# Designing a nanobody against ZapC

The target is the cell division protein ZapC from Photobacterium.

Target sequence: MLKPDNSWKWYFDAEMNSLMLELNDDMLFRVSLPSKLLTPEAKISDIFNVDDIEAYQNFQEQIAHLPISAARKCELALNATAARRFHKPMMPKSWYFVPQEGVEPLQGQVITLMTASCNAHYVVIENSGVASLCMLADVATVDLDGVKSMEFCETIKVMNDRMAPCSVETEQRHFALVG

Starting nanobody, numbered sequentially along the chain: EVQLQASGGGLVQAGGSLRLSCAASGRTISKYDMAWFRQAPGKEREFVTAISGLVDRTSYTDSVKGRFTISRDNAKNTVYLEMNSLKPEDTAVYYCATTDVPKMWGPNIEELYLYWGQGTQVTVSS

The two are predicted to dock like this:
């Protein structure tokens, strides 16, 4: 588990066409978000500021009990932090997902979305009111409609009425209270 | 399931050369960092070298720079360690390792390496 400090910096790498995070010493992280989904601010070098630190820590806490490796949790939390700060607005694409009981999610909350073929965990990046930007939190590929799929850390905006609470959120909430 | 098989160790005199191989199965290695670590008797495991799956970079611990070369053959799904000018201090079990995070380069951060081979013994006599 990586712990941020004041040496962490965002920058955009033109050769890789990617947002990068320079970590301690010579460590690097390549943000999974395609450059077309990033706001212009992502193209300007900047520090990993106090708000980024708070968001990263919250994402780490919220995802702690997901059944993926510690390194994959770090990857998810870093991508979620980048998305929170730099993701462009997008239109909901809720038609891939079956309506469920609905959730009014908070940033970092893990929820379940259901396609015709599977359930998967997503972390909520931002709730815009009736829809939320979500990031795929499962490492397995999610089939959306037999033609399109999602990979780990890819984003999609969906209406909140497509969401259900998940057992990971219940375990995460229980663990945090006992803490 | 990712499995790593290290081989090529043996006994060699100081100044000699060896080539270690690390064959991977269960996953293509081209997008993942691959590393060699070593552990001498009575010592902690230490980083030796890594080759990035993310960037065009390699990293070497200071004591092996100029003597060791890491390389990758994606067609054979194998990583190599060419060891030249071997010293008695290089005597150790050599382990290959790889990450499950293709988007991160942290060559000497042992915690990032999820999959480990069983190791191969290298002994350098004086």
């Amino acid at each position: 588990m990586l712990k941020p400090d004041n040496s962490w910096k965002w920058y955009f790498d033109a050769e890789m066409n990617s947002l990068m995070l320079e970590l301690n010493d010579d460590m690097l992280f390549r943000v999974s978000l395609p450059s077309k989904l990033l706001t212009p601010e992502a193209k300007i070098s900047d520090i990993f500021n106090v708000d980024d630190i708070e968001a990263y820590q919250n994402f780490q806490e919220q995802i702690a009990h997901l059944p993926i490796s510690a390194a994959r949790k770090c990857e998810l939390a870093l991508n979620a932090t980048a998305a929170r700060r730099f993701h462009k607005p997008m239109m909901p694409k809720s038609w891939y997902f079956v309506p469920q009981e609905g959730v009014e999610p908070l940033q970092g909350q893990v929820i379940t979305l259901m396609t015709a073929s599977c359930n998967a965990h997503y972390v909520v990046i931002e709730n815009s009111g009736v829809a939320s930007l979500c990031m795929l939190a499962d490492v397995a590929t999610v089939d959306l409609d037999g033609v399109k799929s999602m990979e780990f850390c890819e984003t999609i905006k969906v209406m909140n009425d497509r969401m259900a609470p998940c057992s990971v959120e219940t375990e995460q909430r229980h663990f945090a209270l006992v803490g | 399931e990712v499995q790593l098989q290290a081989s090529g160790g043996g006994l060699v005199q100081a100044g000699g050369s060896l080539r270690l191989s690390c064959a991977a199965s269960g996953r293509t290695i081209s997008k993942y960092d691959m590393a060699w670590f070593r552990q001498a008797p009575g010592k902690e495991r230490e980083f030796v070298t890594a080759i990035s799956g993310l960037v065009d970079r390699t990293s070497y611990t200071d004591s092996v720079k100029g003597r060791f070369t890491i390389s990758r053959d994606n067609a054979k799904n194998t990583v190599y360690l060419e060891m030249n000018s071997l010293k008695p201090e290089d005597t150790a079990v050599y382990y290959c390792a790889t990450t499950d995070v293709p988007k991160m380069w942290g060559p000497n951060i042992e915690e990032l390496y999820l999959y480990w081979g069983q190791g191969t013994q290298v002994t350098v006599s004086s």

All structures and outcomes here are computed, and none rests on a binding measurement.

## CDR2 beside target R30

What happens when L54V shortens a leucine in the binder's CDR2? The modelled interaction gets weaker. Valine still lies against target R30, as leucine does, but the binder's K103 now sits close to that arginine. Repulsion between their positive charges may contribute to the loss. The starting design remains the current lead.

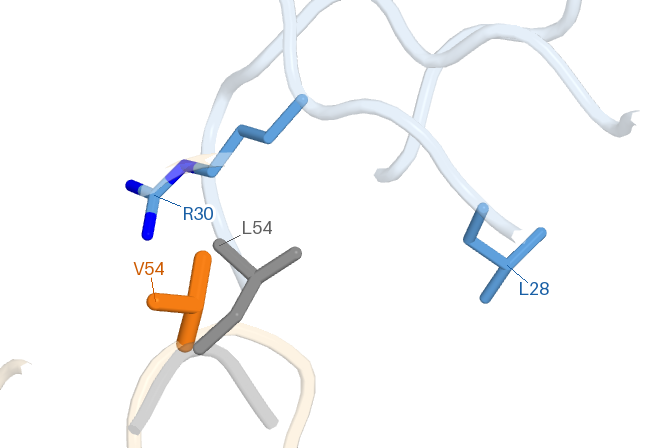
L54V beside target L28 and R30, with the old side chain gray, the new one orange and target residues blue, as in all the close-ups. The close-ups each come from a single predicted structure, whose polar contacts are dashed; only those that persist from model to model count as bonds in the text.

## CDR3 along the target's helix

How does the binder's CDR3 respond to V101P? The mutation is predicted to be very damaging. Valine rests against A71 and E75 on a target helix, whereas the proline variant cannot be placed on the target reliably. Proline restricts the backbone and has no amide hydrogen, so it may distort the loop. V101 stays.

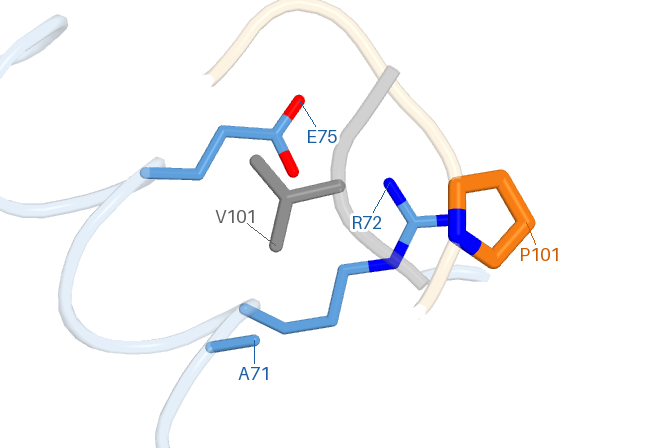
V101P with target A71, R72 and E75.

What about D100N, which keeps the side chain's shape but removes its charge? This design ranks far lower, and the aspartate is kept. D100 hydrogen-bonds to target S69 and lies against R72. The asparagine variant has no trustworthy bound structure to inspect, but a negative charge beside that arginine probably matters.

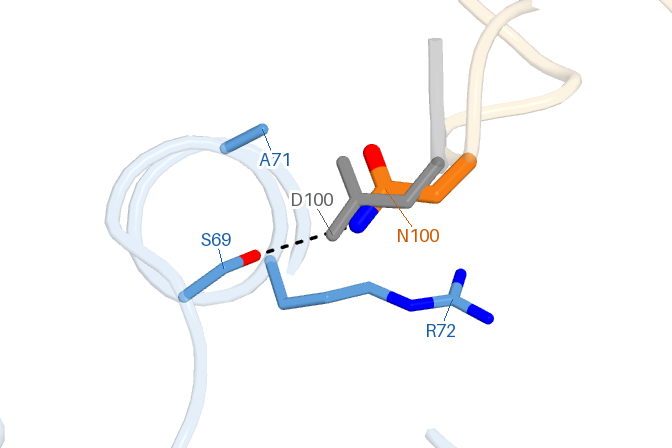
D100N with target S69, A71 and R72.

Further along CDR3, what does L112F do? Predicted affinity is higher. Leucine only grazes target M27 and A71, while phenylalanine settles against L2, A70, A71 and C74. The broad ring seems to fill a nonpolar patch that leucine leaves partly empty. Elsewhere, binder L54 reaches target L28, and binder R57 forms a salt bridge with target D26. This design becomes the current lead.

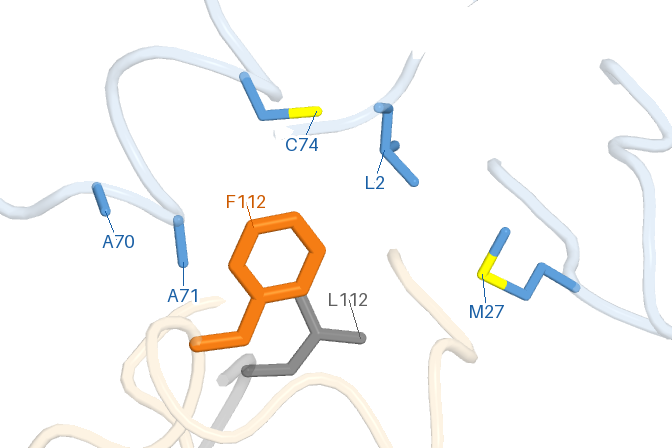
L112F with target L2, M27, A70, A71 and C74.

How do D100G and I109M fare together? The pair is expected to hurt badly and is dropped. In the current lead, D100 hydrogen-bonds to target S69 and holds R72 through a salt bridge and a backbone hydrogen bond. Glycine keeps only a faint touch on R72. Methionine at 109 retains isoleucine's contact with target M27 but loses L2, and binder W105 loses its hydrogen bond to the backbone of target D26. The earlier D100N result makes the missing charge a likely cause, though this step cannot separate the two mutations.

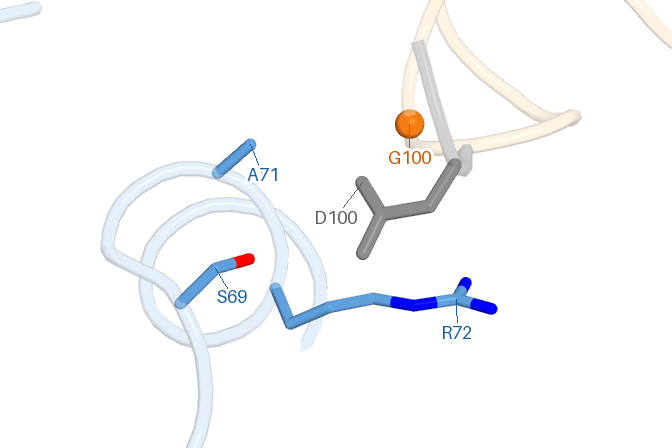
D100G with target S69, A71 and R72.

## Around the target's strand

What follows when K103L is combined with F112L? The modelled interaction gets much weaker, so neither is kept. Leucine at 103 preserves lysine's contacts with target R30 and S32, including the hydrogen bond between the backbones at R30. Leucine at 112 keeps only A71 from the ring's patch, and binder L54 slips off target L28. Undoing L112F probably explains part of the drop, while the effect of K103L alone is unknown.

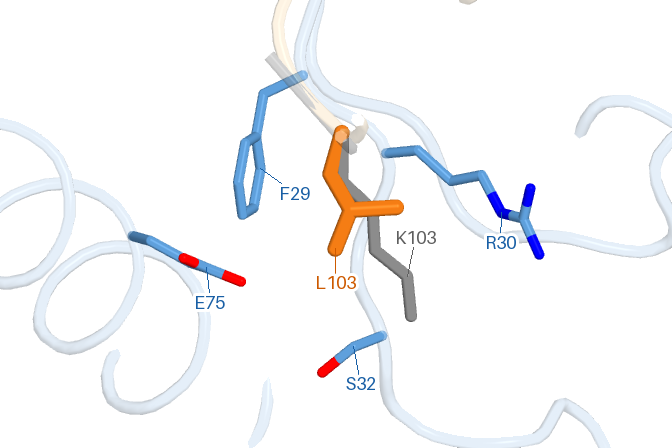
K103L with target F29, R30, S32 and E75.

And if L54A arrives together with L114P? Predicted affinity is far lower, and the current lead stands. Alanine gives up leucine's side-chain contact with target L28 and R30, leaving a backbone hydrogen bond to R30. Proline loses the contact that L114 makes with target S69. Binder R57 and W105 also lose their bonds to target D26. Lost nonpolar contact, a strained backbone or both could be responsible.

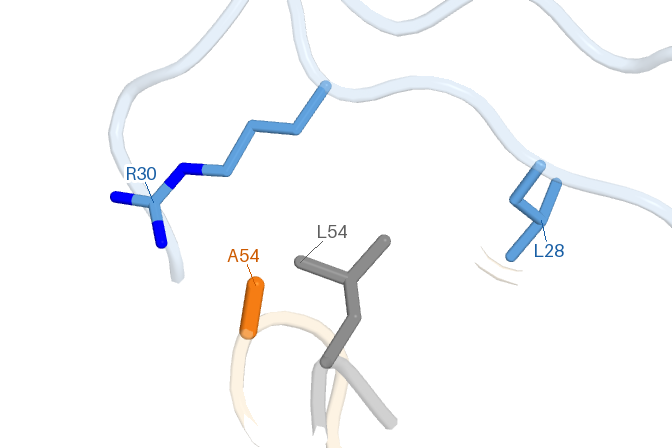
L54A with target L28 and R30.

What comes of pairing D56P with K103N? The combination is predicted to be advantageous and becomes the current lead. Binder position 56 has no lasting contact with the target as either residue. Asparagine at 103 keeps the bond between backbones at target R30, adds hydrogen bonds to that residue's backbone and to E75, and touches F29 while leaving S32. A neutral amide plausibly suits a spot between oppositely charged R30 and E75. Proline might also help by stiffening CDR2, so neither mutation can claim the gain alone.

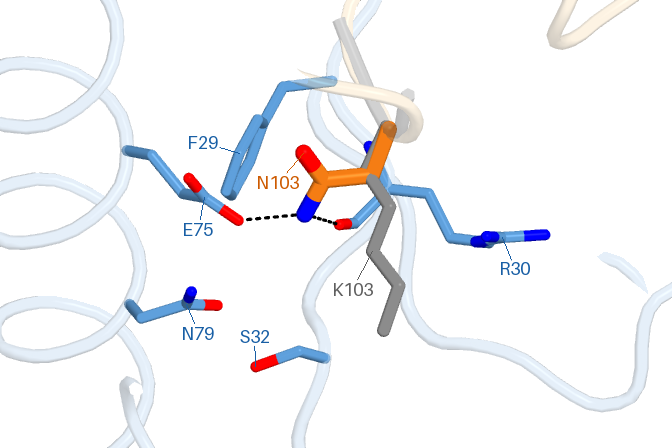
K103N with target F29, R30, S32, E75 and N79.

Next door in the loop, what is the effect of V101T? The modelled interaction gets stronger, and the mutation is carried forward. Valine lies against target A71, R72 and E75. Threonine has nearly the same shape and stays against R72, but its hydroxyl can hydrogen-bond to E75, which probably accounts for the gain. Binder N103 adjusts too, easing away from target F29 and E75 while still bonding to the latter, and exchanging its extra hydrogen bond to the R30 backbone for one to the side chain.

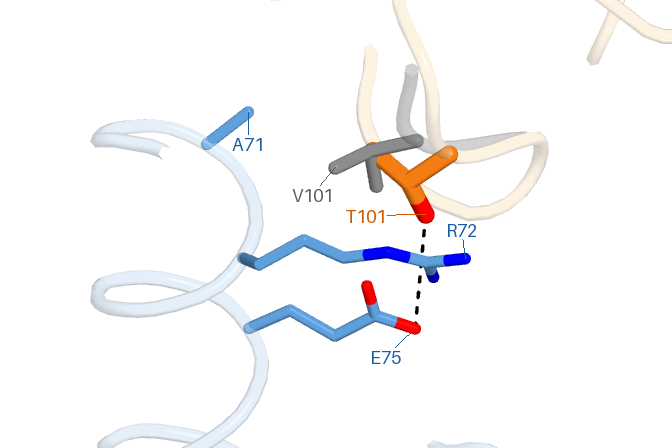
V101T with target A71, R72 and E75.

How does the interface take M104D? The design ranks far lower, so methionine stays. M104 nestles against target F29 and C74, linking strand and helix, while aspartate merely brushes L28, F29 and R30. A short, charged side chain probably cannot fill this greasy space and is costly to strip of water. Binder T101 and N103 gain contacts, but D100 loosens against target R72 and L114 leaves target S69.

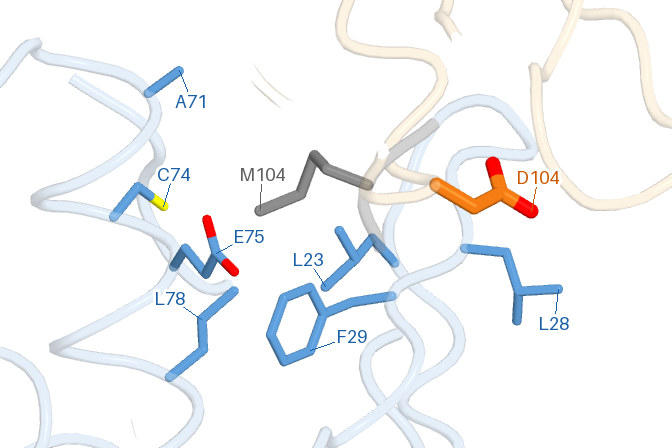
M104D with target L23, L28, F29, A71, C74, E75 and L78.

What changes with W105Y, one aromatic residue for another? It is predicted to be tolerated, with no clear gain, and W105 is retained. Tryptophan covers target M27 and L28 and hydrogen-bonds to the backbone of D26. Tyrosine lies against D26 instead, but keeps the hydrogen bond between the backbones at L28. Binder L114 leaves target S69, while binder R57 and S59 gain polar bonds to target E22 and D26, respectively. These gains may offset the losses.

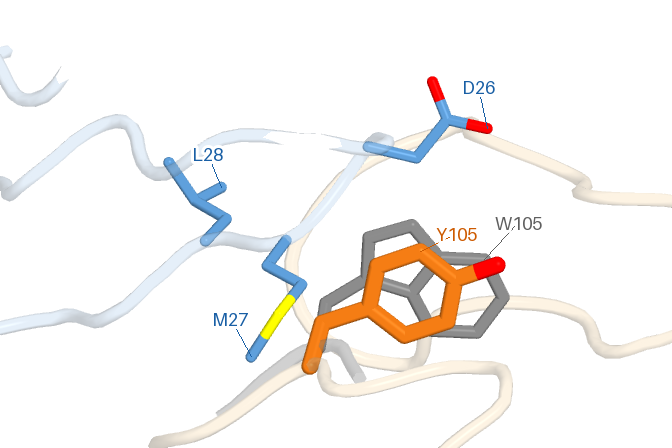
W105Y with target D26, M27 and L28.

## The helix and its borders

What does the large ring introduced by D100Y do? It is expected to hurt severely and is discarded. Tyrosine touches target A71 and R72 and hydrogen-bonds to the A71 backbone, but aspartate's salt bridge to R72 and bond to S69 disappear. Despite some new contacts elsewhere, binder N103 also loses its bond to target E75. Asparagine, glycine and tyrosine differ greatly in size, yet all lack the negative charge, which points to charge as the requirement here.

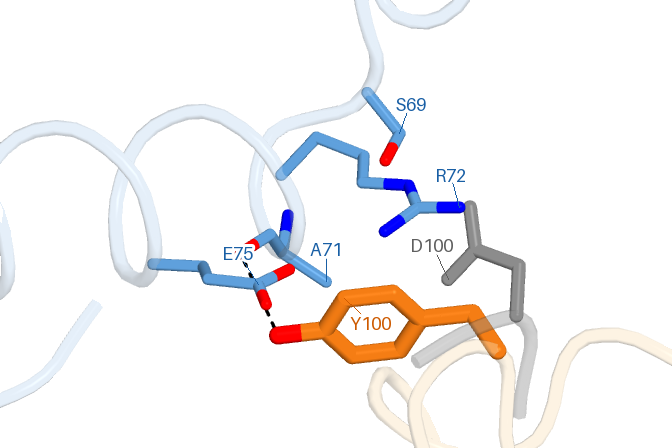
D100Y with target S69, A71, R72 and E75.

How does the binder respond to L114Q? Predicted affinity is about the same, and the current lead is unchanged. Leucine rests on target S69, whereas glutamine hardly reaches it. That contact therefore seems to contribute little, suggesting that any harm from L114P earlier came from proline's backbone constraints.

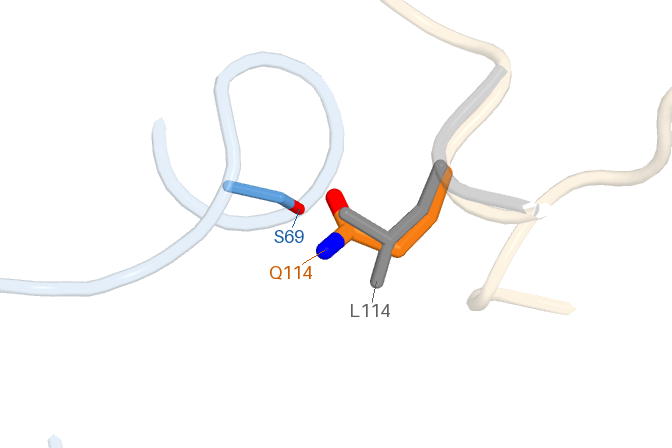
L114Q with target S69.

What results from N103W together with F112M? The design ranks lower and is set aside. Tryptophan spreads over target F29, R30, S32 and E75, keeping the bond between backbones and a bond to E75, but losing asparagine's additional bond to R30. Methionine reaches target L2, A71 and C74 but misses A70. Binder D100 and T101 also loosen their hold on target R72. Crowding at 103 or poorer filling at 112 could each explain the decline.

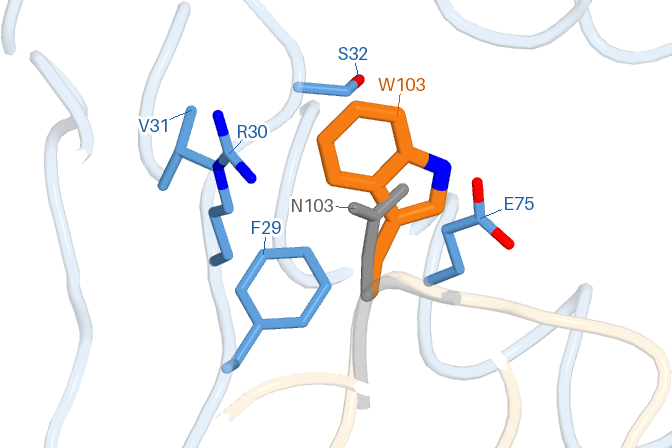
N103W with target F29, R30, V31, S32 and E75.

What happens with T101L? The modelled interaction gets far weaker, and threonine stays. Leucine touches target A71 and E75 but cannot replace threonine's hydrogen bond to E75, and it loses R72. Binder N103 loses its bond to E75 as well, and M104 shifts from target C74 toward L23. Since valine also lacks a hydroxyl yet leaves its neighbor's bond intact, leucine's extra bulk is probably part of the problem.

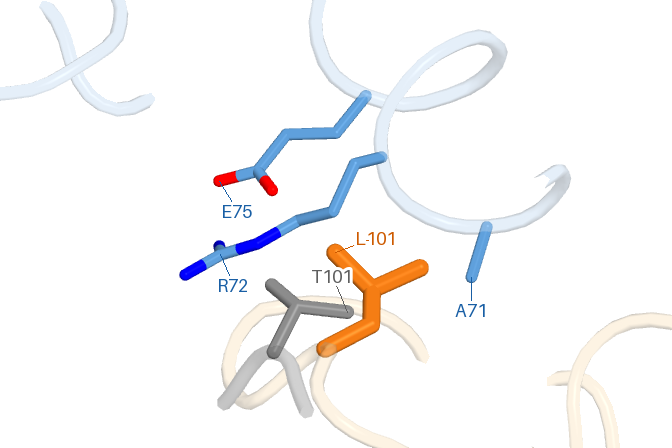
T101L with target A71, R72 and E75.

## The whole interface

The best design carries D56P, V101T, K103N and L112F. It ranks far higher than the start, and its interface is predicted with confidence.

Final sequence: EVQLQASGGGLVQAGGSLRLSCAASGRTISKYDMAWFRQAPGKEREFVTAISGLVPRTSYTDSVKGRFTISRDNAKNTVYLEMNSLKPEDTAVYYCATTDTPNMWGPNIEEFYLYWGQGTQVTVSS

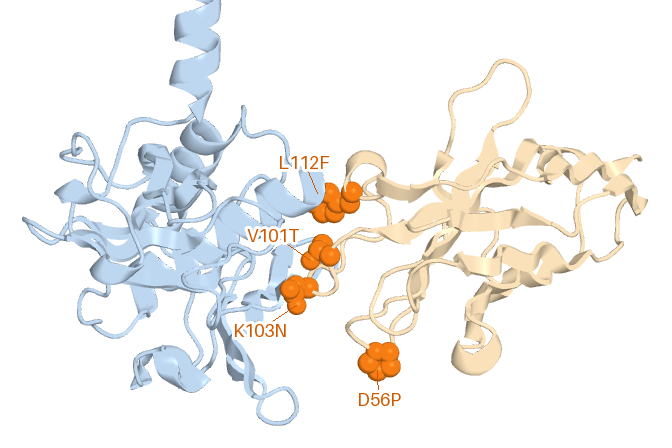
The final complex, with the target pale blue, the binder pale orange and side chains that differ from the start shown as orange spheres.

The predictions favor a CDR3 that spans the target's strand at M27 to R30 and its helix at A70 to E75. On the helix side, the binder needs a negative charge at 100 for target R72 and S69, and does best with a small hydroxyl-bearing residue at 101 for target E75. Along the strand, the backbones of binder 103 and 105 pair with target R30 and L28. Asparagine fits 103, although its benefit is seen only alongside D56P, and either tryptophan or tyrosine serves at 105.

Nonpolar contacts complete the site: methionine at 104 against target F29 and C74, phenylalanine at 112 against target L2, A70, A71 and C74, and leucine at 54 against target L28 and R30. Position 114 accepts glutamine as well as leucine. The predictions argue against removing the charge at 100, placing proline or leucine at 101, putting aspartate at 104, and shrinking the side chains at 54 or 112.